Scientist: Which surface of the MmcQ-like protein does this nanobody cover?

Colleague: Mainly a helix near the N-terminus and the loop and strand that follow it, plus part of a later helix. The structures and binding outcomes here are all predictions, with no affinity measurement behind them.

Scientist: The target sequence is: MTRDEVIAWCLAQPGAVETYPFGEHVLVVKVTGKAFAYIGFAENSIALRCGVTAEEAAAVRARHPDAMRPMGYQSRHGWNTITLDSSIPDAELQELLAASYDHARS

The starting nanobody, our first baseline, is: QLQLVESGGGLVQAGGSMRLSCAASGSTENANMGWHRQAPGKQRELVAAIARSGIRYDDSVKGRFTISRDNTKNTVYLQMNSLKVEDTAVYYCARNEGNESGLTYWGQGTQVTVSS

The predicted pose of the binder on its target:
């Protein structure tokens, strides 16, 4: 999935809200007031919640260690940064997006 | 109050084609719109999305379905080709406001039935 495809998918989800809390260079998509995707326009990367703990996030990164890395301090709460280099199959990336969306809704 | 009205559903044989329309009471330009479907006993799922940034298709319909919009008519379309029995569902048009309201507007749905 390209960045543009990720944005279109995210903004089509029920209750999705488009926000720019850090200025126009980072799109933060929220549902129920909680972020589920960070999308940077300066880099070809996104950040998603891949669980609720550092251990769960690490398990997801282990599937794609070259494309995924911890999202800084937020990795303790399940967040990973994902490079959109086409190495992750589209169906798997969409499942990660859906899981992050579902975490924000719960 | 935004209203969305779907049309174009019905019965079609497998391998056939059908075009769904979603007429909006307000502008569709740069709007975050999508087609969702709900098959019997399943949850509603995104089929195709259109936003200012681009278009996303579910992998099950990629290459067979095309989403488009005509902003002069405030209408979003879903062109469905090479239809399969598993495409049988109620199809819903949706629009997200994308602002702080977090509102999603839904049409009433249109039934698509694909017979073998």
């Amino acid at each position: 999935m390209t960045r543009d495809e990720v944005i279109a998918w995210c903004l089509a989800q029920p209750g999705a809200v488009e926000t720019y809390p850090f200025g126009e260079h980072v799109l933060v998509v929220k549902v129920t007031g909680k972020a589920f995707a960070y999308i940077g326009f300066a880099e070809n990367s996104i950040a998603l919640r891949c669980g609720v703990t550092a251990e769960e996030a690490a398990a997801v990164r282990a599937r794609h260690p070259d494309a995924m890395r911890p999202m800084g301090y937020q990795s303790r709460h399940g967040w990973n940064t994902i490079t959109l280099d086409s190495s992750i199959p589209d169906a798997e990336l969409q499942e990660l997006l859906a899981a992050s969306y579902d975490h924000a809704r719960s | 109050q935004l209203q969305l009205v779907e049309s174009g559903g019905g019965l079609v044989q497998a391998g056939g084609s059908m075009r769904l329309s979603c007429a909006a009471s307000g502008s569709t330009e740069n709007a975050n719109m999508g087609w969702h479907r709900q098959a019997p006993g399943k949850q509603r799922e995104l089929v195709a999305a259109i936003a200012r940034s681009g278009i996303r298709y579910d992998d099950s319909v990629k290459g067979r379905f095309t989403i488009s919009r005509d902003n002069t008519k405030n209408t979003v379309y879903l062109q469905m080709n090479s239809l399969k029995v598993e495409d049988t569902a109620v199809y819903y048009c949706a629009r997200n406001e994308g602002n702080e309201s977090g509102l999603t507007y839904w049409g009433q749905g249109t039934q698509v039935t694909v017979s073998s």

Numbering runs sequentially along each chain and follows no antibody scheme. What does the binder swap Gly54Tyr do in CDR2?

Colleague: It is expected to reduce affinity. Gly54 only grazes the target's Asp4 and Ala8, and with tyrosine the nanobody cannot be placed reliably. A ring may not fit so close to the helix.

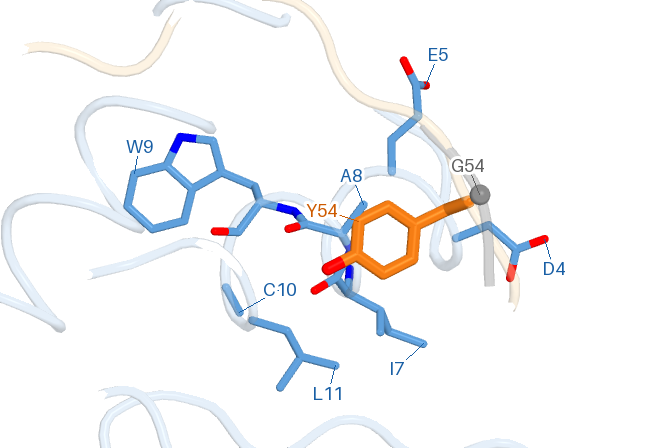
Gly54Tyr laid onto the baseline pose near target Asp4 and Ala8, with the old residue gray, the new one orange and target residues blue. Dashes in these pictures mark polar contacts in a single prediction; the discussion ignores those that don't recur across predictions.

Scientist: What about Thr104Tyr in CDR3?

Colleague: That is predicted to be harmful. Threonine rests against the target's Pro14 and hydrogen-bonds to the Gly15 backbone. The variant has no dependable pose, but tyrosine's hydroxyl probably lies too far out to make the same bond.

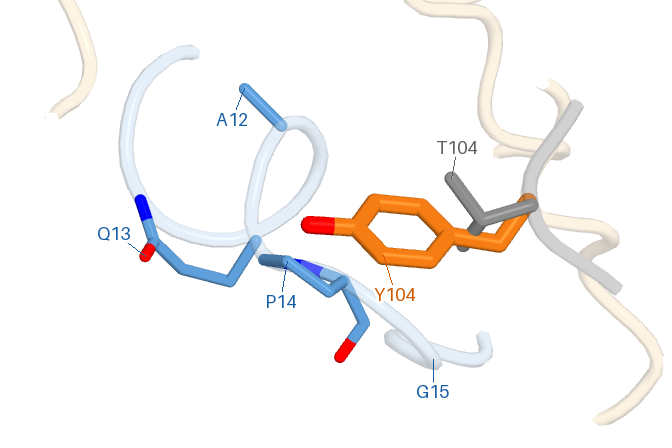
Thr104Tyr laid onto the baseline pose beside target Pro14 and Gly15.

Scientist: And Ser53Asn in CDR2?

Colleague: It is predicted to be harmless, with no real gain, so serine stays. Ser53 hydrogen-bonds to the backbone of target Asp4 and touches Ile7, whereas asparagine merely brushes Asp4. This suggests that the serine's contacts contribute little.

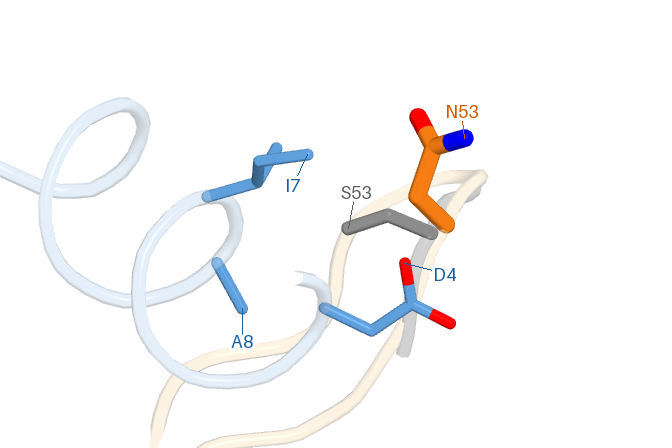
Ser53Asn with target Asp4, Ile7 and Ala8.

Scientist: How does Glu100Ile fare in CDR3?

Colleague: Affinity is expected to fall. Glu100 has only a glancing contact with target Val17, and the variant's placement is uncertain. The contacts do not explain this loss.

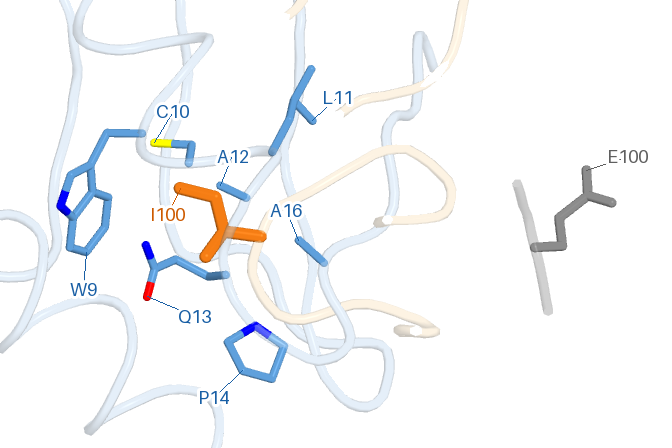
Glu100Ile overlaid on the baseline pose, with target Leu11, Pro14 and Ala16.

Scientist: What happens with Asn96Gln in the same loop?

Colleague: The swap is predicted to be harmful. Asn96 hydrogen-bonds to the target backbone at Leu11 and Gln13, and no convincing complex emerges with glutamine. The amide survives, but an extra methylene may carry it past backbone partners that have little freedom to follow.

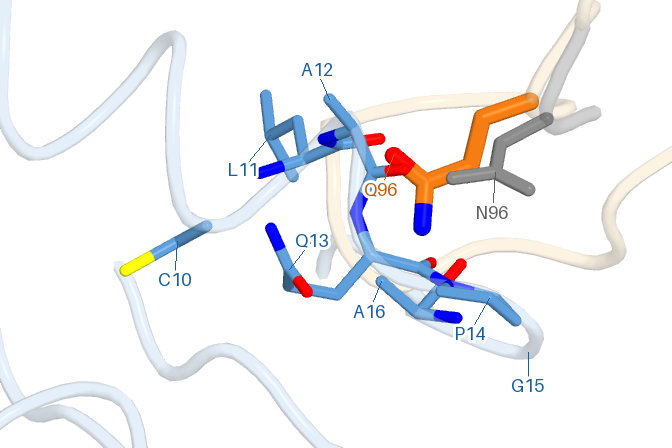
Asn96Gln overlaid on the baseline pose near target Leu11, Ala12 and Gln13.

Scientist: And Gly98Lys, also in CDR3?

Colleague: Reduced affinity is expected. Gly98 makes a backbone-to-backbone hydrogen bond with target Glu18, while the lysine variant has no reliable pose. Lysine has the same backbone groups, so perhaps the bond depends on a loop shape or close approach that glycine allows.

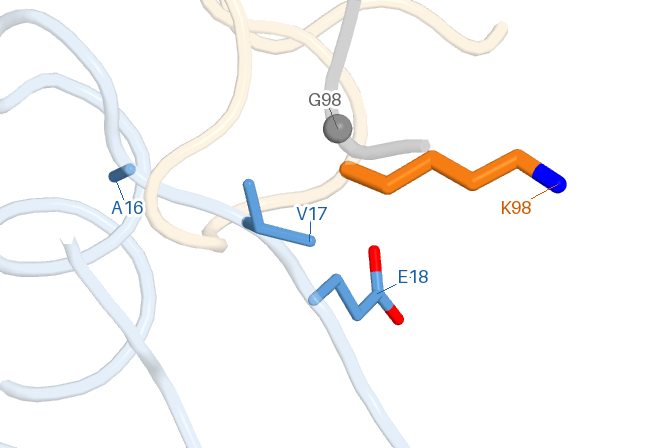
Gly98Lys laid onto the baseline pose beside target Val17 and Glu18.

Scientist: What does Ala51Tyr do in CDR2?

Colleague: It is predicted to be harmful. Alanine's methyl group sits against target Ala8, and with tyrosine the binding arrangement becomes uncertain. A large aromatic ring is probably more than this space can hold.

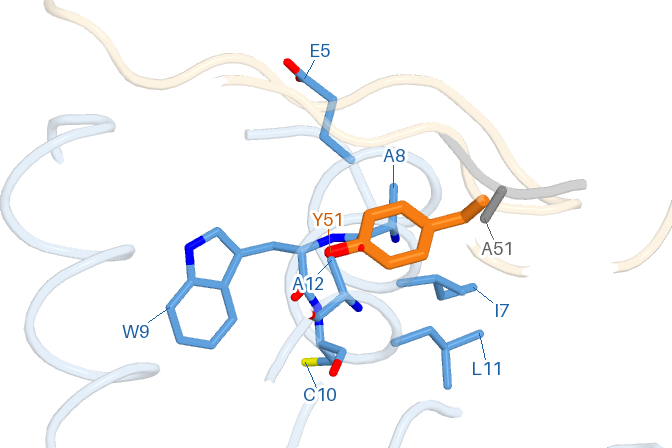
Ala51Tyr superimposed on the baseline pose near target Ile7, Ala8 and Leu11.

Scientist: How about Asn32Ile in CDR1?

Colleague: That is expected to reduce affinity. Asn32 lies against target Leu11. Isoleucine might seem a natural partner for leucine, yet it yields no trustworthy pose. Asparagine's shape or polarity may matter here.

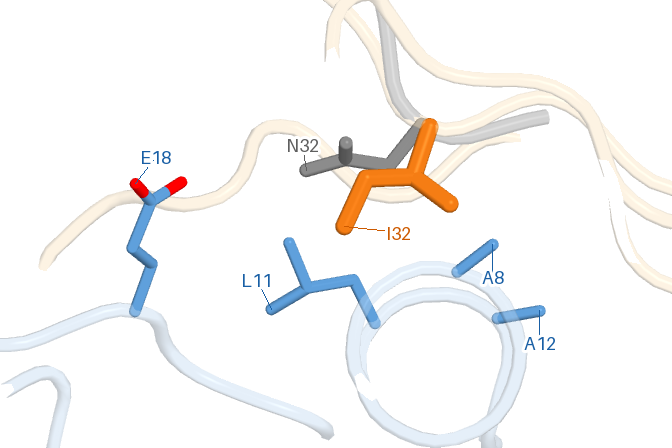
Asn32Ile laid onto the baseline pose near target Leu11 and Glu18.

Scientist: What comes of Asp58Met in CDR2?

Colleague: A harmful effect is predicted. Asp58 hydrogen-bonds to Gln94 on the target's later helix, and the variant cannot be positioned with confidence. Methionine is probably a poor substitute in that polar contact.

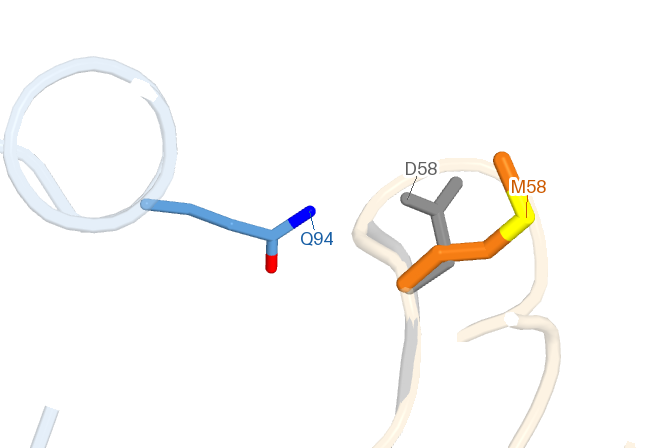
Asp58Met overlaid on the baseline pose beside target Gln94.

Scientist: Back in CDR1, what about Asn32Gly?

Colleague: Affinity is expected to drop. Glycine removes the side chain that meets target Leu11, and the pose is unresolved. Taken with the isoleucine result, this suggests that neither hydrophobic bulk nor extra room replaces asparagine's fit.

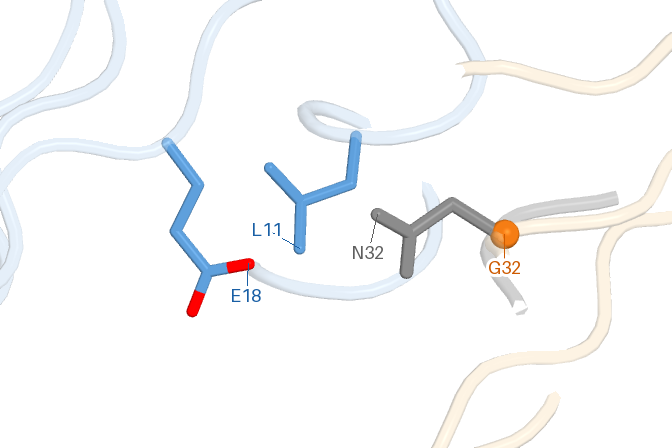
Asn32Gly superimposed on the baseline pose, with target Leu11 and Glu18.

Scientist: And Asn96Phe in CDR3?

Colleague: It is predicted to be harmful. Phenylalanine's side chain cannot make asparagine's hydrogen bonds to the target's Leu11 and Gln13 backbone, and no dependable complex appears. Since glutamine also fares worse, both length and polarity seem to count.

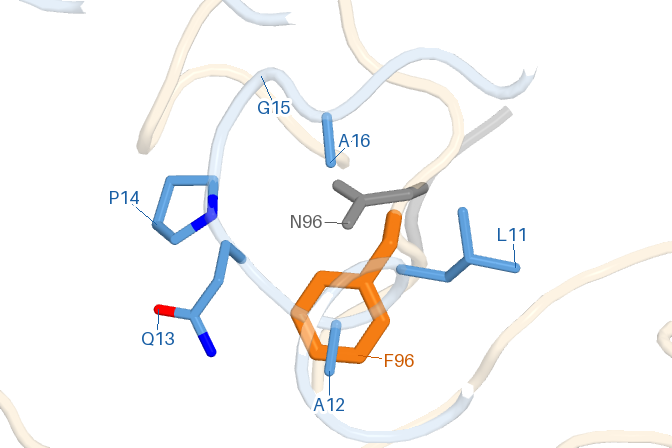
Asn96Phe laid onto the baseline pose near target Leu11, Gln13 and Pro14.

Scientist: What does Asn99Met do further along that loop?

Colleague: It is expected to reduce affinity. Asn99 scarcely reaches target Val17, and methionine leaves the placement in doubt. So slight a contact offers no clear explanation.

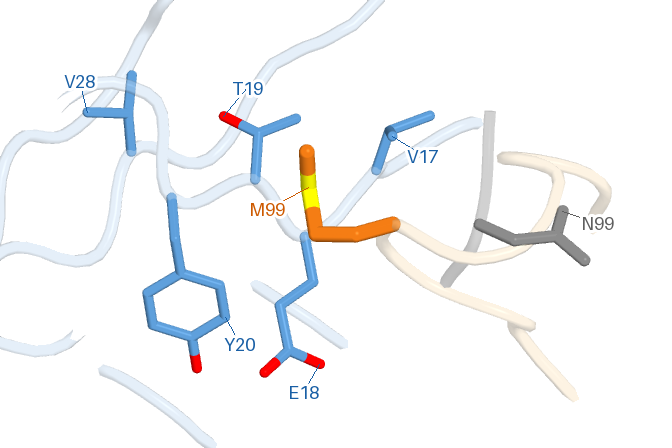
Asn99Met overlaid on the baseline pose near target Val17, Glu18 and Thr19.

Scientist: How does Asp58His fare in CDR2?

Colleague: The prediction is that it is harmful. Histidine can form hydrogen bonds, but there is no reliable pose to show it taking over aspartate's bond to target Gln94. With methionine also worse, aspartate's small size or charge may suit this baseline.

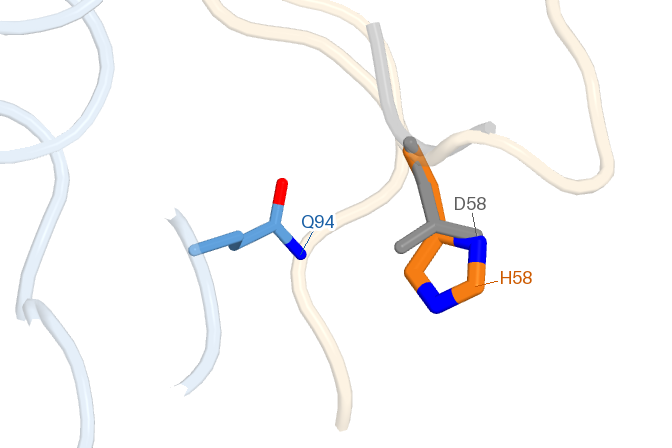
Asp58His laid onto the baseline pose beside target Gln94.

Scientist: What about Ile55Arg in the same loop?

Colleague: Lower affinity is expected. Ile55 only skims the target's Glu5 and Ala8. Arginine could in principle pair with that glutamate, but the variant gives no credible complex, and the contacts leave the reason open.

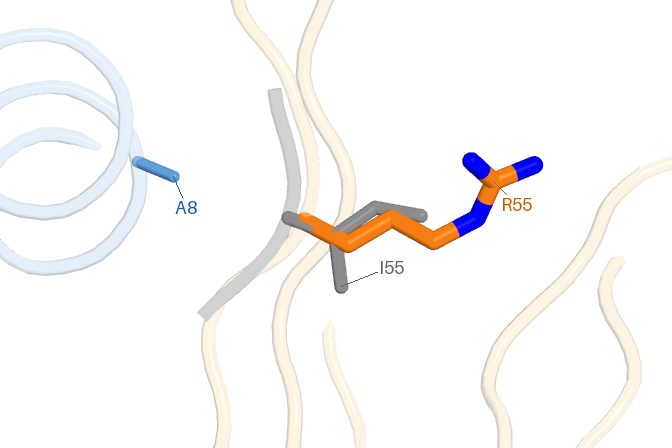
Ile55Arg superimposed on the baseline pose near target Ala8.

Scientist: And Ala49Ser in CDR2?

Colleague: That swap is predicted to be harmful. Ala49 nestles against target Ala8, and the serine variant's pose is uncertain. Burying a hydroxyl without a hydrogen-bond partner is costly, which may be the trouble at this nonpolar contact.

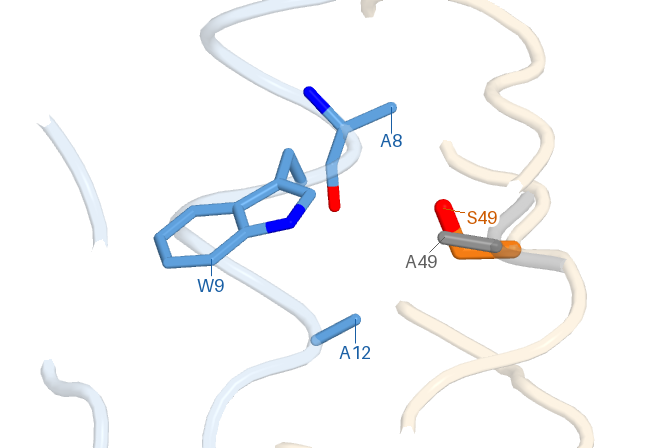
Ala49Ser laid onto the baseline pose near target Ala8, Trp9 and Ala12.

Scientist: What happens with Arg56Tyr in CDR2?

Colleague: It is expected to enhance affinity greatly, and this variant becomes the baseline. Arginine lies against the target's Met1, Glu5 and Trp9, forms salt bridges with Glu5 and Asp90, and hydrogen-bonds to Gln94. Tyrosine instead presses against Met1, Ala8, Trp9 and Gln94. Elsewhere, binder Ser53 loses its contact with target Ile7, and binder Asp58 its bond to Gln94.

The ring's fit on this largely nonpolar patch apparently outweighs those losses. Exposed salt bridges often yield little net energy, because water already solvates the separate charges well.

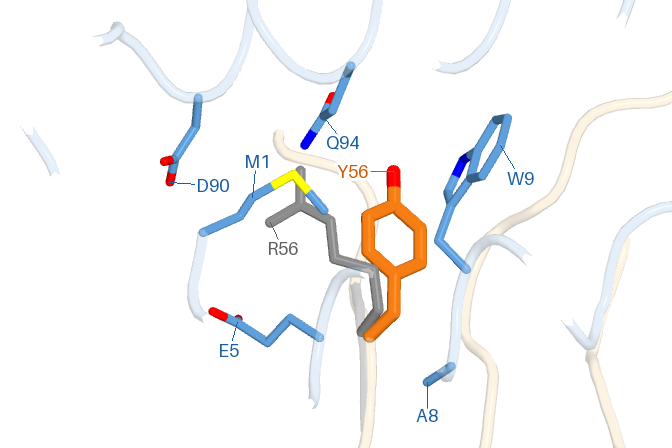
Arg56Tyr with target Met1, Glu5, Ala8, Trp9, Asp90 and Gln94.

Scientist: With Tyr56 in place, what does Ala51Val do in CDR2?

Colleague: It is predicted to be helpful, so valine joins the baseline. Like alanine, it sits against target Ala8, and the binder's framework His36 now meets target Pro14. Valine may fill the space more snugly and subtly reseat the nanobody, whereas tyrosine at position 51, on the earlier baseline, probably overfills it.

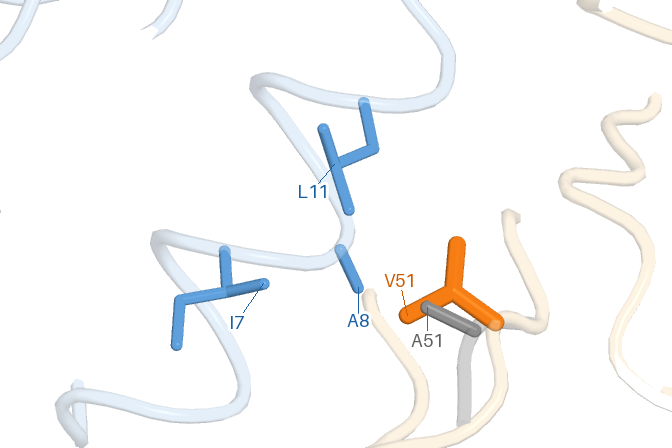
Ala51Val with target Ile7, Ala8 and Leu11.

Scientist: How about Gly102Gln in CDR3?

Colleague: That is expected to reduce affinity, so glycine stays. Gly102 lightly brushes the target's Gly15 and Val17. Glutamine makes fuller contact with Val17, but binder Asn96 loses a hydrogen bond that it makes to the target's Ala12 backbone in this baseline. The added side chain may nudge the loop away from a more valuable interaction.

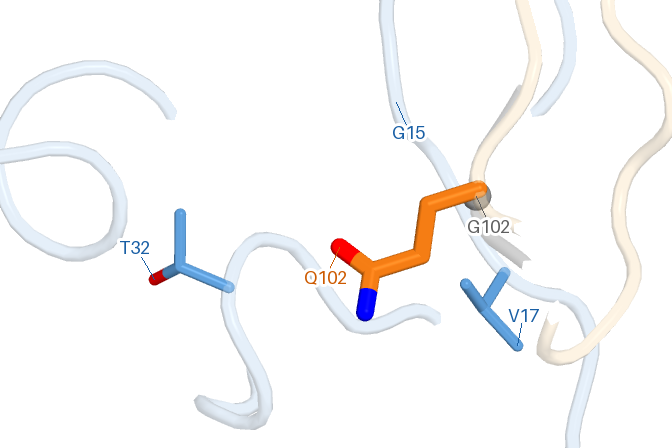
Gly102Gln with target Gly15, Val17 and Thr32.

Scientist: Which design ranks best overall?

Colleague: The one carrying Arg56Tyr and Ala51Val. It has a confidently modelled interface and is predicted to bind far better than the start.

Its sequence is: QLQLVESGGGLVQAGGSMRLSCAASGSTENANMGWHRQAPGKQRELVAAIVRSGIYYDDSVKGRFTISRDNTKNTVYLQMNSLKVEDTAVYYCARNEGNESGLTYWGQGTQVTVSS

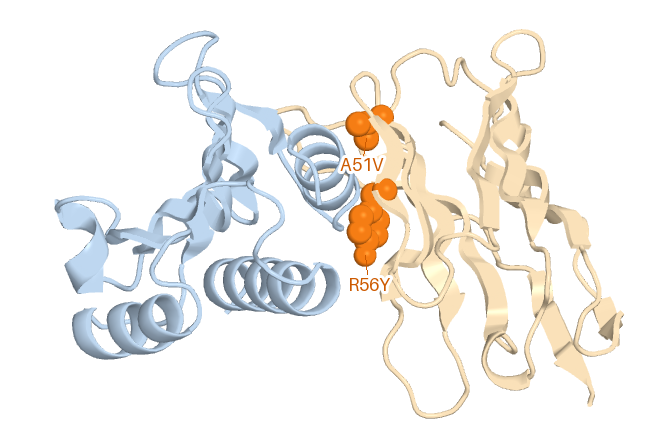
The whole final complex, with the target pale blue, the binder pale orange and the side chains from Ala51Val and Arg56Tyr as orange spheres.

Scientist: So what does this target want from a binder?

Colleague: Over the helices, the predictions favor closely fitted, mostly nonpolar side chains. The largest gain comes from the binder's aromatic Tyr56 against target Met1, Ala8, Trp9 and Gln94. Near target Ala8, they favor compact binder residues: valine at 51, alanine at 49 and glycine at 54. The framework takes part too, with Leu46 on target Trp9 and Ala12, His36 and Trp106 on Pro14, and Lys62 paired with Asp90, though no swap tests those positions.

Along the target's loop and strand, they favor hydrogen bonds to its backbone, made by the binder's short polar Asn96 and Thr104 and by the main chain of Gly98. Binder Asn32 remains the preferred neighbor for target Leu11.

They disfavor large rings at binder positions 51, 54, 96 and 104, a hydroxyl at 49, a longer amide at 96, and long side chains in place of Gly98 or Gly102. Even residues with little target contact can be costly to change, and a new contact may not repay a lost backbone hydrogen bond.